User: A leucine near the end of a helix lies among the residues a nanobody meets on this target, a bacterial polynucleotide kinase. I'd like to follow what happens as the nanobody changes.

Target sequence: MDGWIGVDLDGTLAHLGGYKGMDFIGSPITVMVNRVKRWLELGIRVKILTARVADDPDGHNKKVIEAYLKQHVGQVLEITCQKDMNMFELWDDRCVQVVKNTGLRVGEERRIHTREAAAR

Starting nanobody: QVQLAETGGGLVQPGGARTLSCAASESDFRMYKFGWYRQAPGKPRELVAEILVNGKTKYGDSLKGRFTISRDNAANTVNLQMNNLAPEDTALYYCNAETLLGGEDLDYWGQGTQVTVSS

Computed backbone of the complex, before any changes:
């Protein structure tokens, strides 16, 4: 099983303004599109990880996204609403990164050390 | 920081075979592109073989199917099988690793291993 990088659609790969229905996807965010293209050049598997396909029984939302990817990335990518054990990274504007095995947000470790040093 | 260690070099007779191995000190090994390059004295470094994250391979034009690159993601190794060696294959062979995890272009080189094909 090859590893993959997950990329959120709305707010990460595409501009997110306000809700305009499932047939609308905002303009591509150039920096992120170029990053995806670079991953694909290295042979890295990229999936679009999006809630848009969580309730999509006729596949309509998936087809809208596939057309968008073909237009702006130059190829169709896998689209999912689920993680698996082979996801190496997630790129998402709505995530809070935690430090592995600690339960702390990135940065919280410094605040704890600073308080302990001040308390002596 | 990825550390790459090449092994398997040495003296070999013309027509002989040799396998080079590159061990990588990296837990995300399967997300790297790897390559073998070589450099003979007074010549520019040239691509021998590369293997992408997805296993696709590319070879230098002058090698004509004599060399095979492979990767073992469980062992964190990249191998170069060299067959039918000739004096023009004498060179210092380098392992190279490249990734874009975390959005940064990262590029690492080993110290190289010498292959010498004697008459």

Advisor: That leucine is the target's L42, which shares a helix with R35, R38 and W39 and leads into a loop holding G43 and I44. Positions count sequentially along each chain, without antibody numbering. All structures and outcomes here reflect how a predictive model sees the interface, and none is a laboratory measurement.

User: Start with V53I in the binder's CDR2. The valine makes a backbone hydrogen bond with the target's L42 and rests against G43 and I44.

Advisor: This candidate is expected to be a much weaker binder. The model cannot place it reliably on the target. Isoleucine adds just one carbon, which suggests very little spare room here.

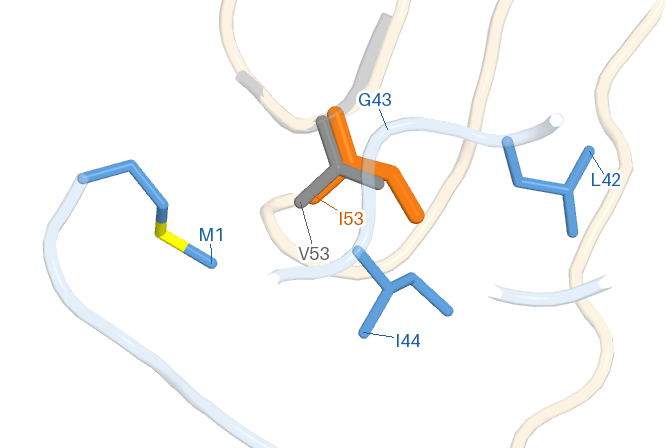
V53I near the target's M1, L42, G43 and I44, with the old side chain gray, the new one orange and target residues blue. In every panel, a dashed line is a polar contact in that particular model; some don't hold up in repeat predictions, and the text doesn't count them.

User: What about K33L in CDR1, where the lysine lies against the target's L42?

Advisor: The modelled interface deteriorates sharply. L33 has no lasting contact with the target, and the binder's M31 loses touch with the target's I44. Leucine may lack the reach of lysine, whose long carbon chain can itself serve as a hydrophobic surface.

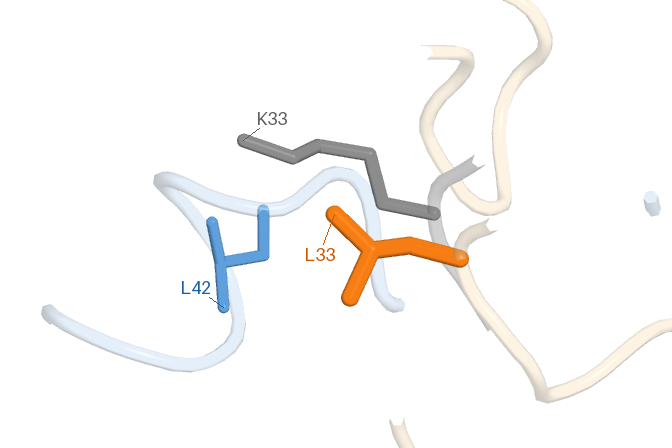
K33L beside the target's L42.

User: In CDR2, N54 sits against the target's G43, and their backbones share a hydrogen bond. How does N54F fare?

Advisor: It is expected to reduce affinity greatly, and no dependable binding arrangement emerges. The ring may be too bulky for such a close approach, or phenylalanine may disfavor a turn shape that asparagine adopts easily.

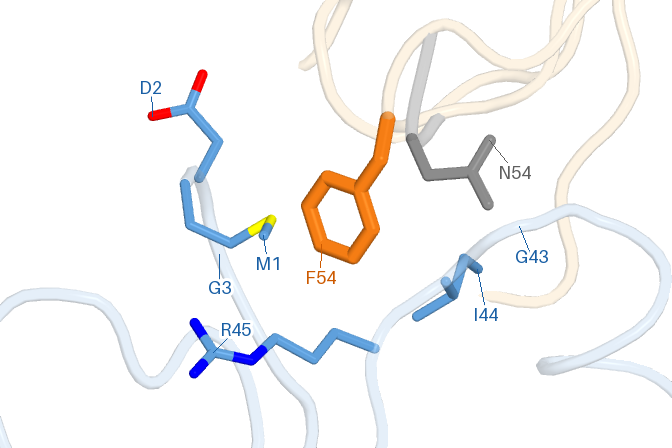
N54F with the target's M1, D2, G3, G43, I44 and R45.

User: D105 in CDR3 forms a salt bridge with the target's R38. What does D105E do?

Advisor: Predicted affinity stays about level. Glutamate keeps the bridge, although the binder's R30 loses its hydrogen bond to the backbone of the target's M1. The flexible arginine partner apparently accommodates either acid. The starting sequence remains the best design so far.

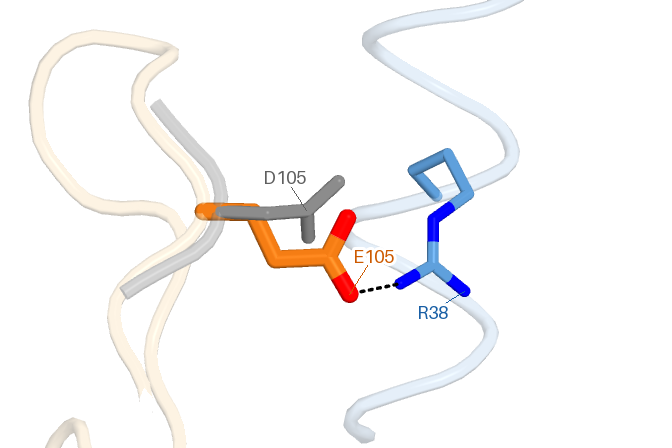
D105E beside the target's R38.

User: And K33I, replacing the lysine that touches the target's L42?

Advisor: A far weaker binder is expected. Isoleucine does touch L42, but the binder's M31 loses the target's I44, and V53 loses its backbone bond to L42. Touching that leucine is evidently not enough, and a branched side chain may unsettle the neighboring loops.

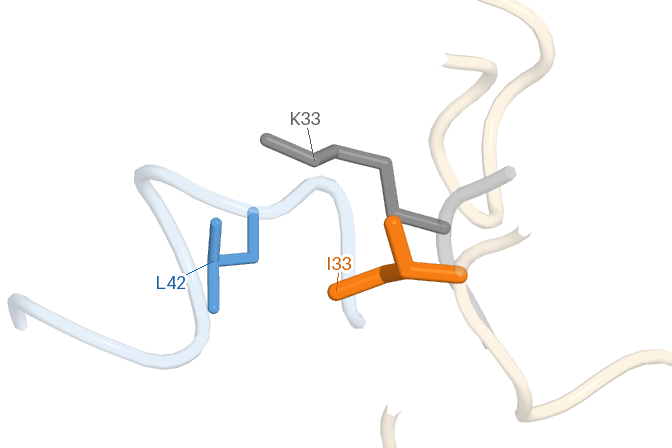
K33I next to the target's L42.

User: K33G removes that side chain from against L42 altogether. What happens?

Advisor: The modelled interface deteriorates, though less than with leucine or isoleucine. G33 only grazes L42, and the contact between M31 and the target's I44 disappears again. All three replacements share that loss, so lysine probably helps position CDR1, and an ill-fitting substitute may cost more than a gap.

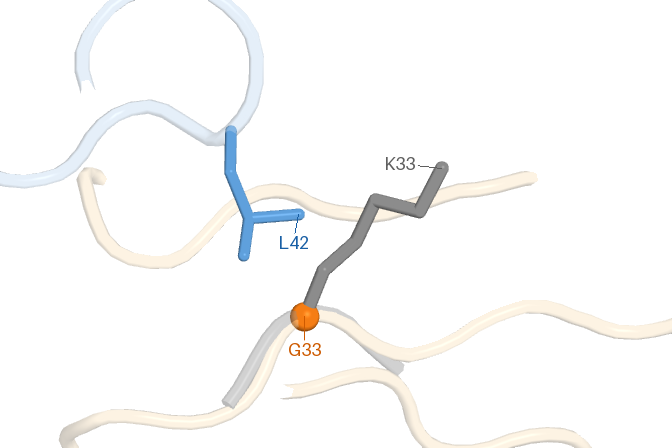
K33G and the target's L42.

User: D107 in CDR3 has no consistent contact with the target. How does D107N compare?

Advisor: It is expected to enhance affinity, and this candidate becomes the best design so far. N107 makes no regular contact either, so the contacts don't explain the gain. Removing a negative charge might affect the loop's shape or the overall electrostatics.

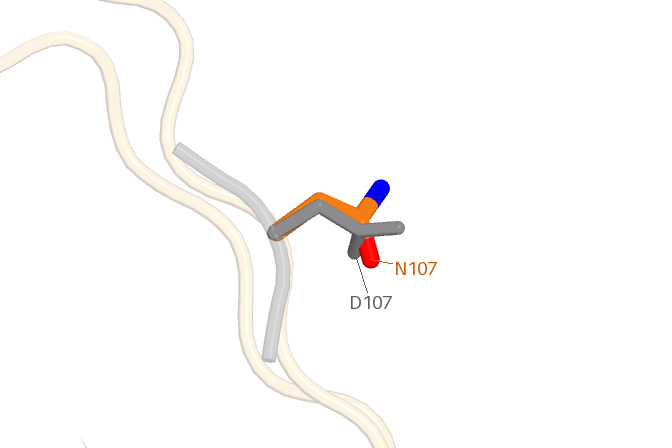
D107N, with no target residue close enough to be drawn.

User: With D107N carried forward, V53 touches the target's L42, G43 and I44 and has its backbone bond to L42. What about V53N?

Advisor: That change is expected to weaken binding severely, leaving the model unsure where the nanobody sits. Asparagine is not much larger than valine, but its polar amide may be poorly satisfied in this snug, largely nonpolar spot.

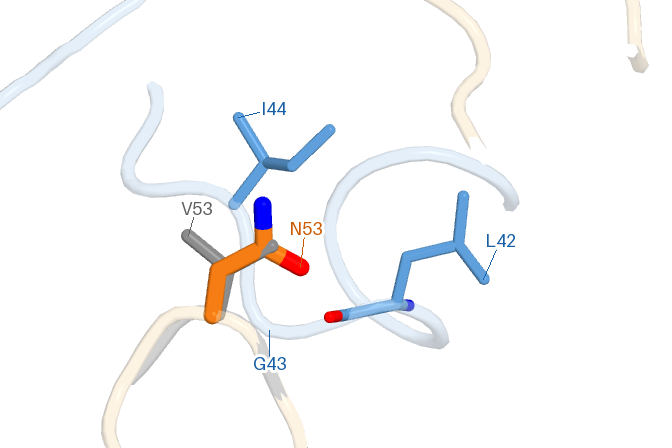
V53N among the target's L42, G43 and I44.

User: V53Y puts an aromatic ring in place of the same valine, against L42, G43 and I44. How does that go?

Advisor: The modelled interface deteriorates badly, with no trustworthy placement of the binder. The ring probably cannot fit while the two backbones stay close enough to hydrogen bond.

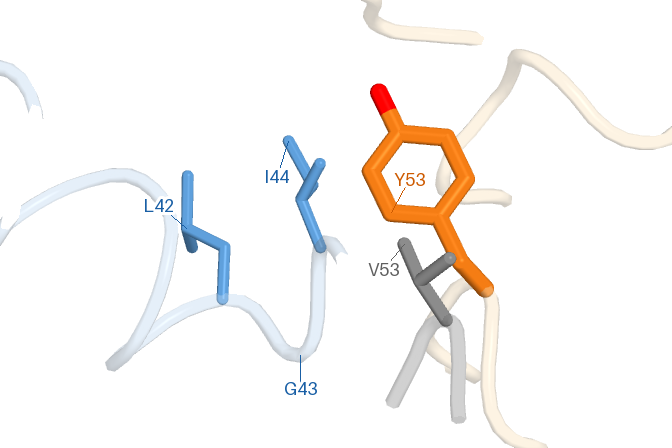
V53Y with the target's L42, G43 and I44.

User: In CDR3, L100 leans on the target's R38 and W39, and its backbone hydrogen bonds to W39. What comes of L100R?

Advisor: Expected affinity hardly moves, so the change is not kept. Arginine preserves those contacts but brings its positive charge near the target's R35. Meanwhile the binder's E98 regains a salt bridge with R38, present at the start but missing from the D107N model. Repulsion and attraction may roughly cancel.

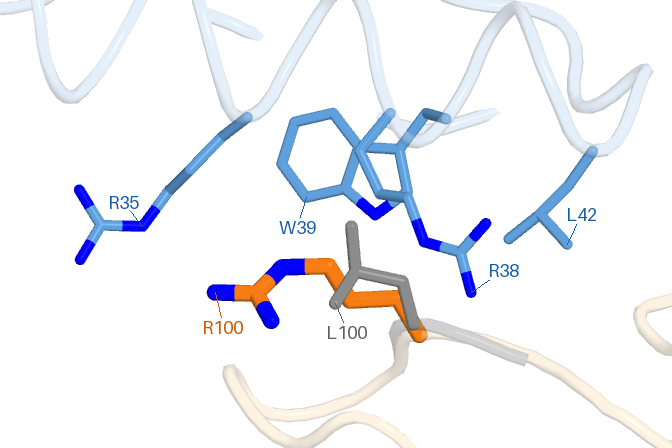
L100R near the target's R35, R38, W39 and L42.

User: What about V53G, which strips away the side chain touching the target's L42, G43 and I44?

Advisor: This is expected to be a weaker binder. The backbone bond to L42 survives, but the packing is gone, and the binder's R30 loses its hydrogen bond to the target's N86. The bridge between E98 and R38 returns without rescuing it. Glycine likely leaves a gap and loosens the loop.

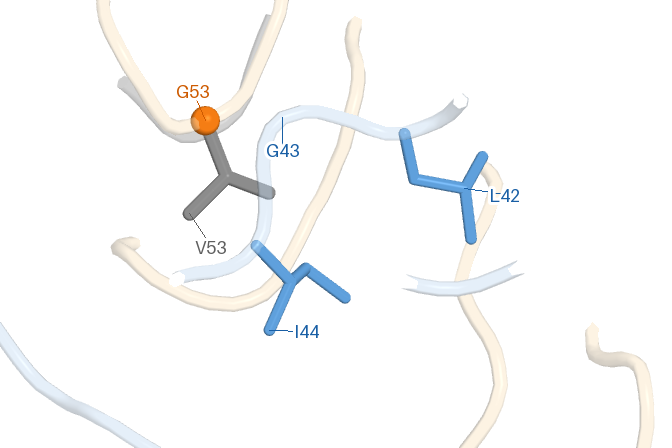
G53 replacing V53, alongside the target's L42, G43 and I44.

User: Now L100Y, at the leucine that contacts R38 and W39 on the target's helix.

Advisor: The modelled interface improves, making L100Y/D107N the best design so far. Tyrosine retains the contacts with R38 and W39, including the backbone bond, and also lies against R35 and hydrogen bonds to it. An uncharged ring with a hydroxyl plausibly suits this arginine-rich surface. The bridge between E98 and R38 appears too, but it also accompanies L100R and V53G, so it is unlikely to explain the gain alone.

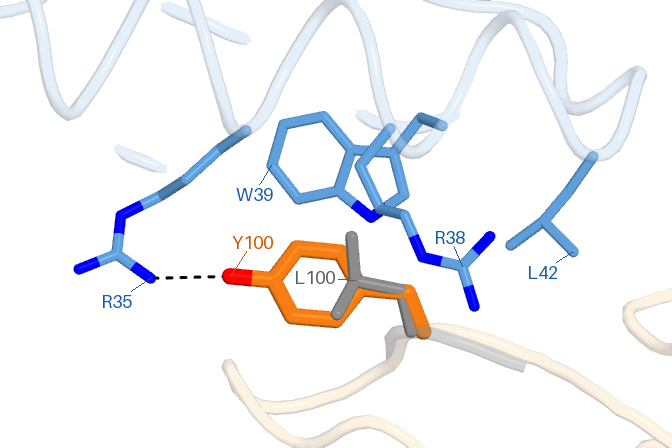
L100Y with the target's R35, R38, W39 and L42.

User: In that design, V53 rests on the target's G43 and I44 and bonds to the backbone of L42. How does V53A do?

Advisor: It is expected to bind about as well, and valine stays. Alanine maintains all those contacts, while the binder's R30 picks up the target's G3. Considering glycine's result, a methyl group seems to be enough here.

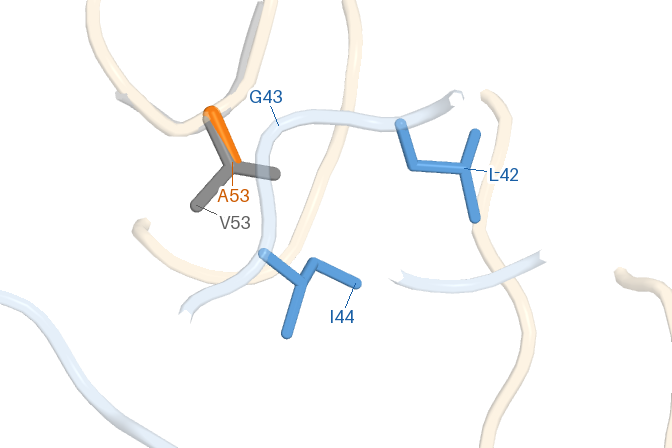
V53A beside the target's L42, G43 and I44.

User: G102 in CDR3 hydrogen bonds through its backbone to the target's E89. What does G102N bring?

Advisor: The modelled interface is essentially as good as before, and glycine is retained. N102 makes the same backbone bond and adds nothing new. The interaction probably doesn't depend on having no side chain, at least when the substitute is asparagine.

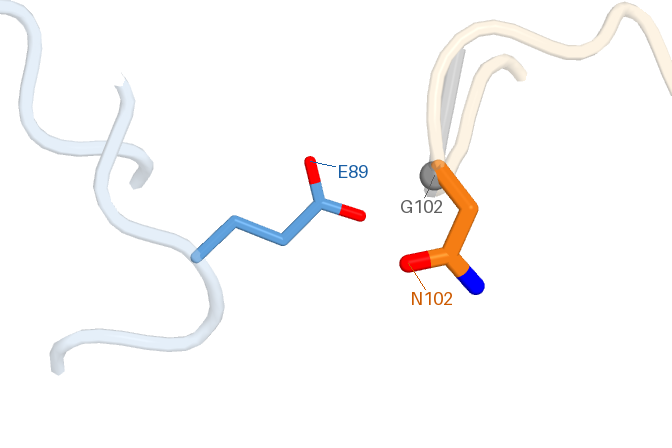
G102N next to the target's E89.

User: And V53H, in place of the valine against G43 and I44 with its backbone bond to L42?

Advisor: It is expected to reduce affinity steeply. H53 hydrogen bonds to the backbones of the target's G43 and I44 and touches both, along with R45. However, the bond to L42 is gone, as is the backbone bond between the binder's N54 and G43. The ring seems to gain its contacts by disrupting the original backbone pairing.

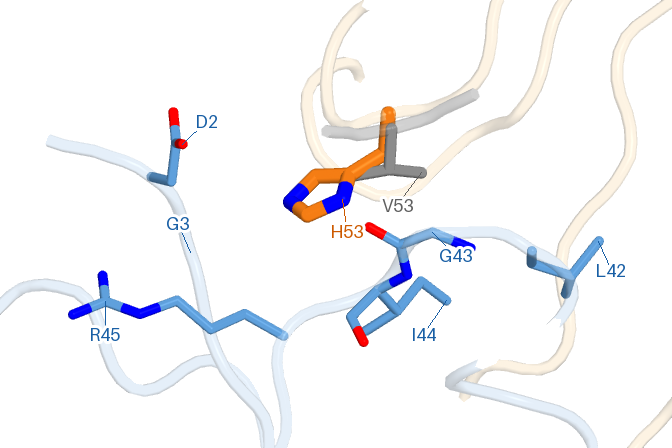
V53H amid the target's D2, G3, L42, G43, I44 and R45.

User: T99 in CDR3 only brushes the target's R38, L42 and I44. What is the effect of T99M?

Advisor: The candidate is expected to be a weaker binder. Methionine reaches the target's F88, but the binder's R30 loses its hydrogen bond to N86, and E98 no longer touches L42. The longer side chain may be nudging its neighbors out of position.

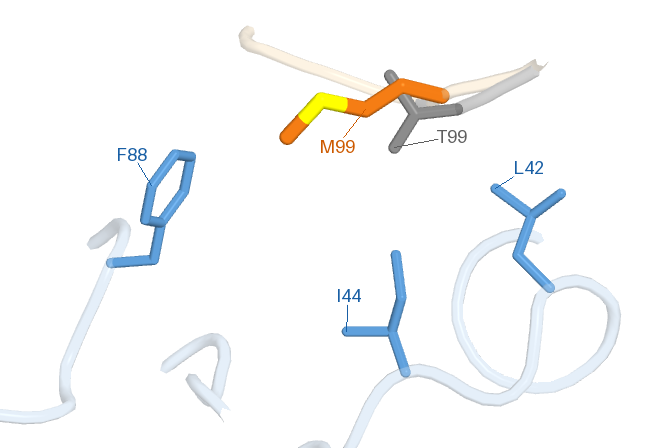
T99M near the target's L42, I44 and F88.

User: L52 in CDR2 lies against the target's L42 and G43. How about L52F?

Advisor: Predicted binding is much the same, so leucine stays. Phenylalanine still contacts L42 but no longer G43. The position appears to tolerate a larger hydrophobic group without profiting from it.

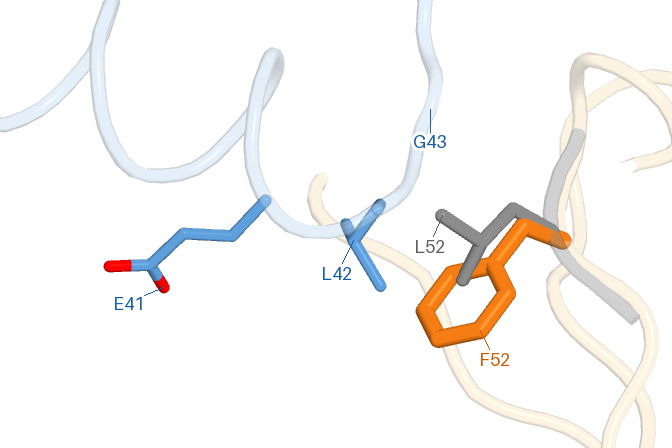
L52F with the target's E41, L42 and G43.

User: Which design comes out best overall?

Advisor: L100Y/D107N, which is expected to be a much stronger binder than the starting nanobody and has a confidently modelled interface.

Final sequence: QVQLAETGGGLVQPGGARTLSCAASESDFRMYKFGWYRQAPGKPRELVAEILVNGKTKYGDSLKGRFTISRDNAANTVNLQMNNLAPEDTALYYCNAETYLGGEDLNYWGQGTQVTVSS

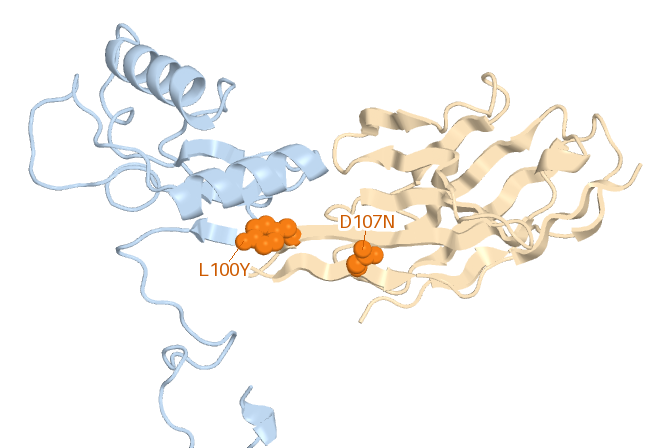
The whole final complex, with the target pale blue, the binder pale orange and the side chains that differ from the start as orange spheres.

User: So what does this target want from a binder?

Advisor: The predictions favor a close backbone pairing between CDR2 and the target's L42 and G43. That calls for a small nonpolar side chain at binder position 53, valine or alanine, with asparagine kept at 54. Beside L42, they favor lysine at 33 and accept leucine or phenylalanine at 52.

Along the target's helix, they favor tyrosine at 100, which engages R35, R38 and W39. The acids E98 and D105 pair with R38, and glutamate serves equally at 105. Away from direct contact, neutral asparagine is preferred to aspartate at 107. The binder's D28, R30 and M31 cover the target's patch of M1, G3, I44, N86 and F88, while L101 and G102 meet E89, though of these only position 102 is varied.

The changes to avoid, by these predictions, are larger or polar side chains or glycine at 53, phenylalanine at 54, leucine, isoleucine or glycine at 33, and methionine at 99. A new contact seems to be worth having only when the surrounding ones survive.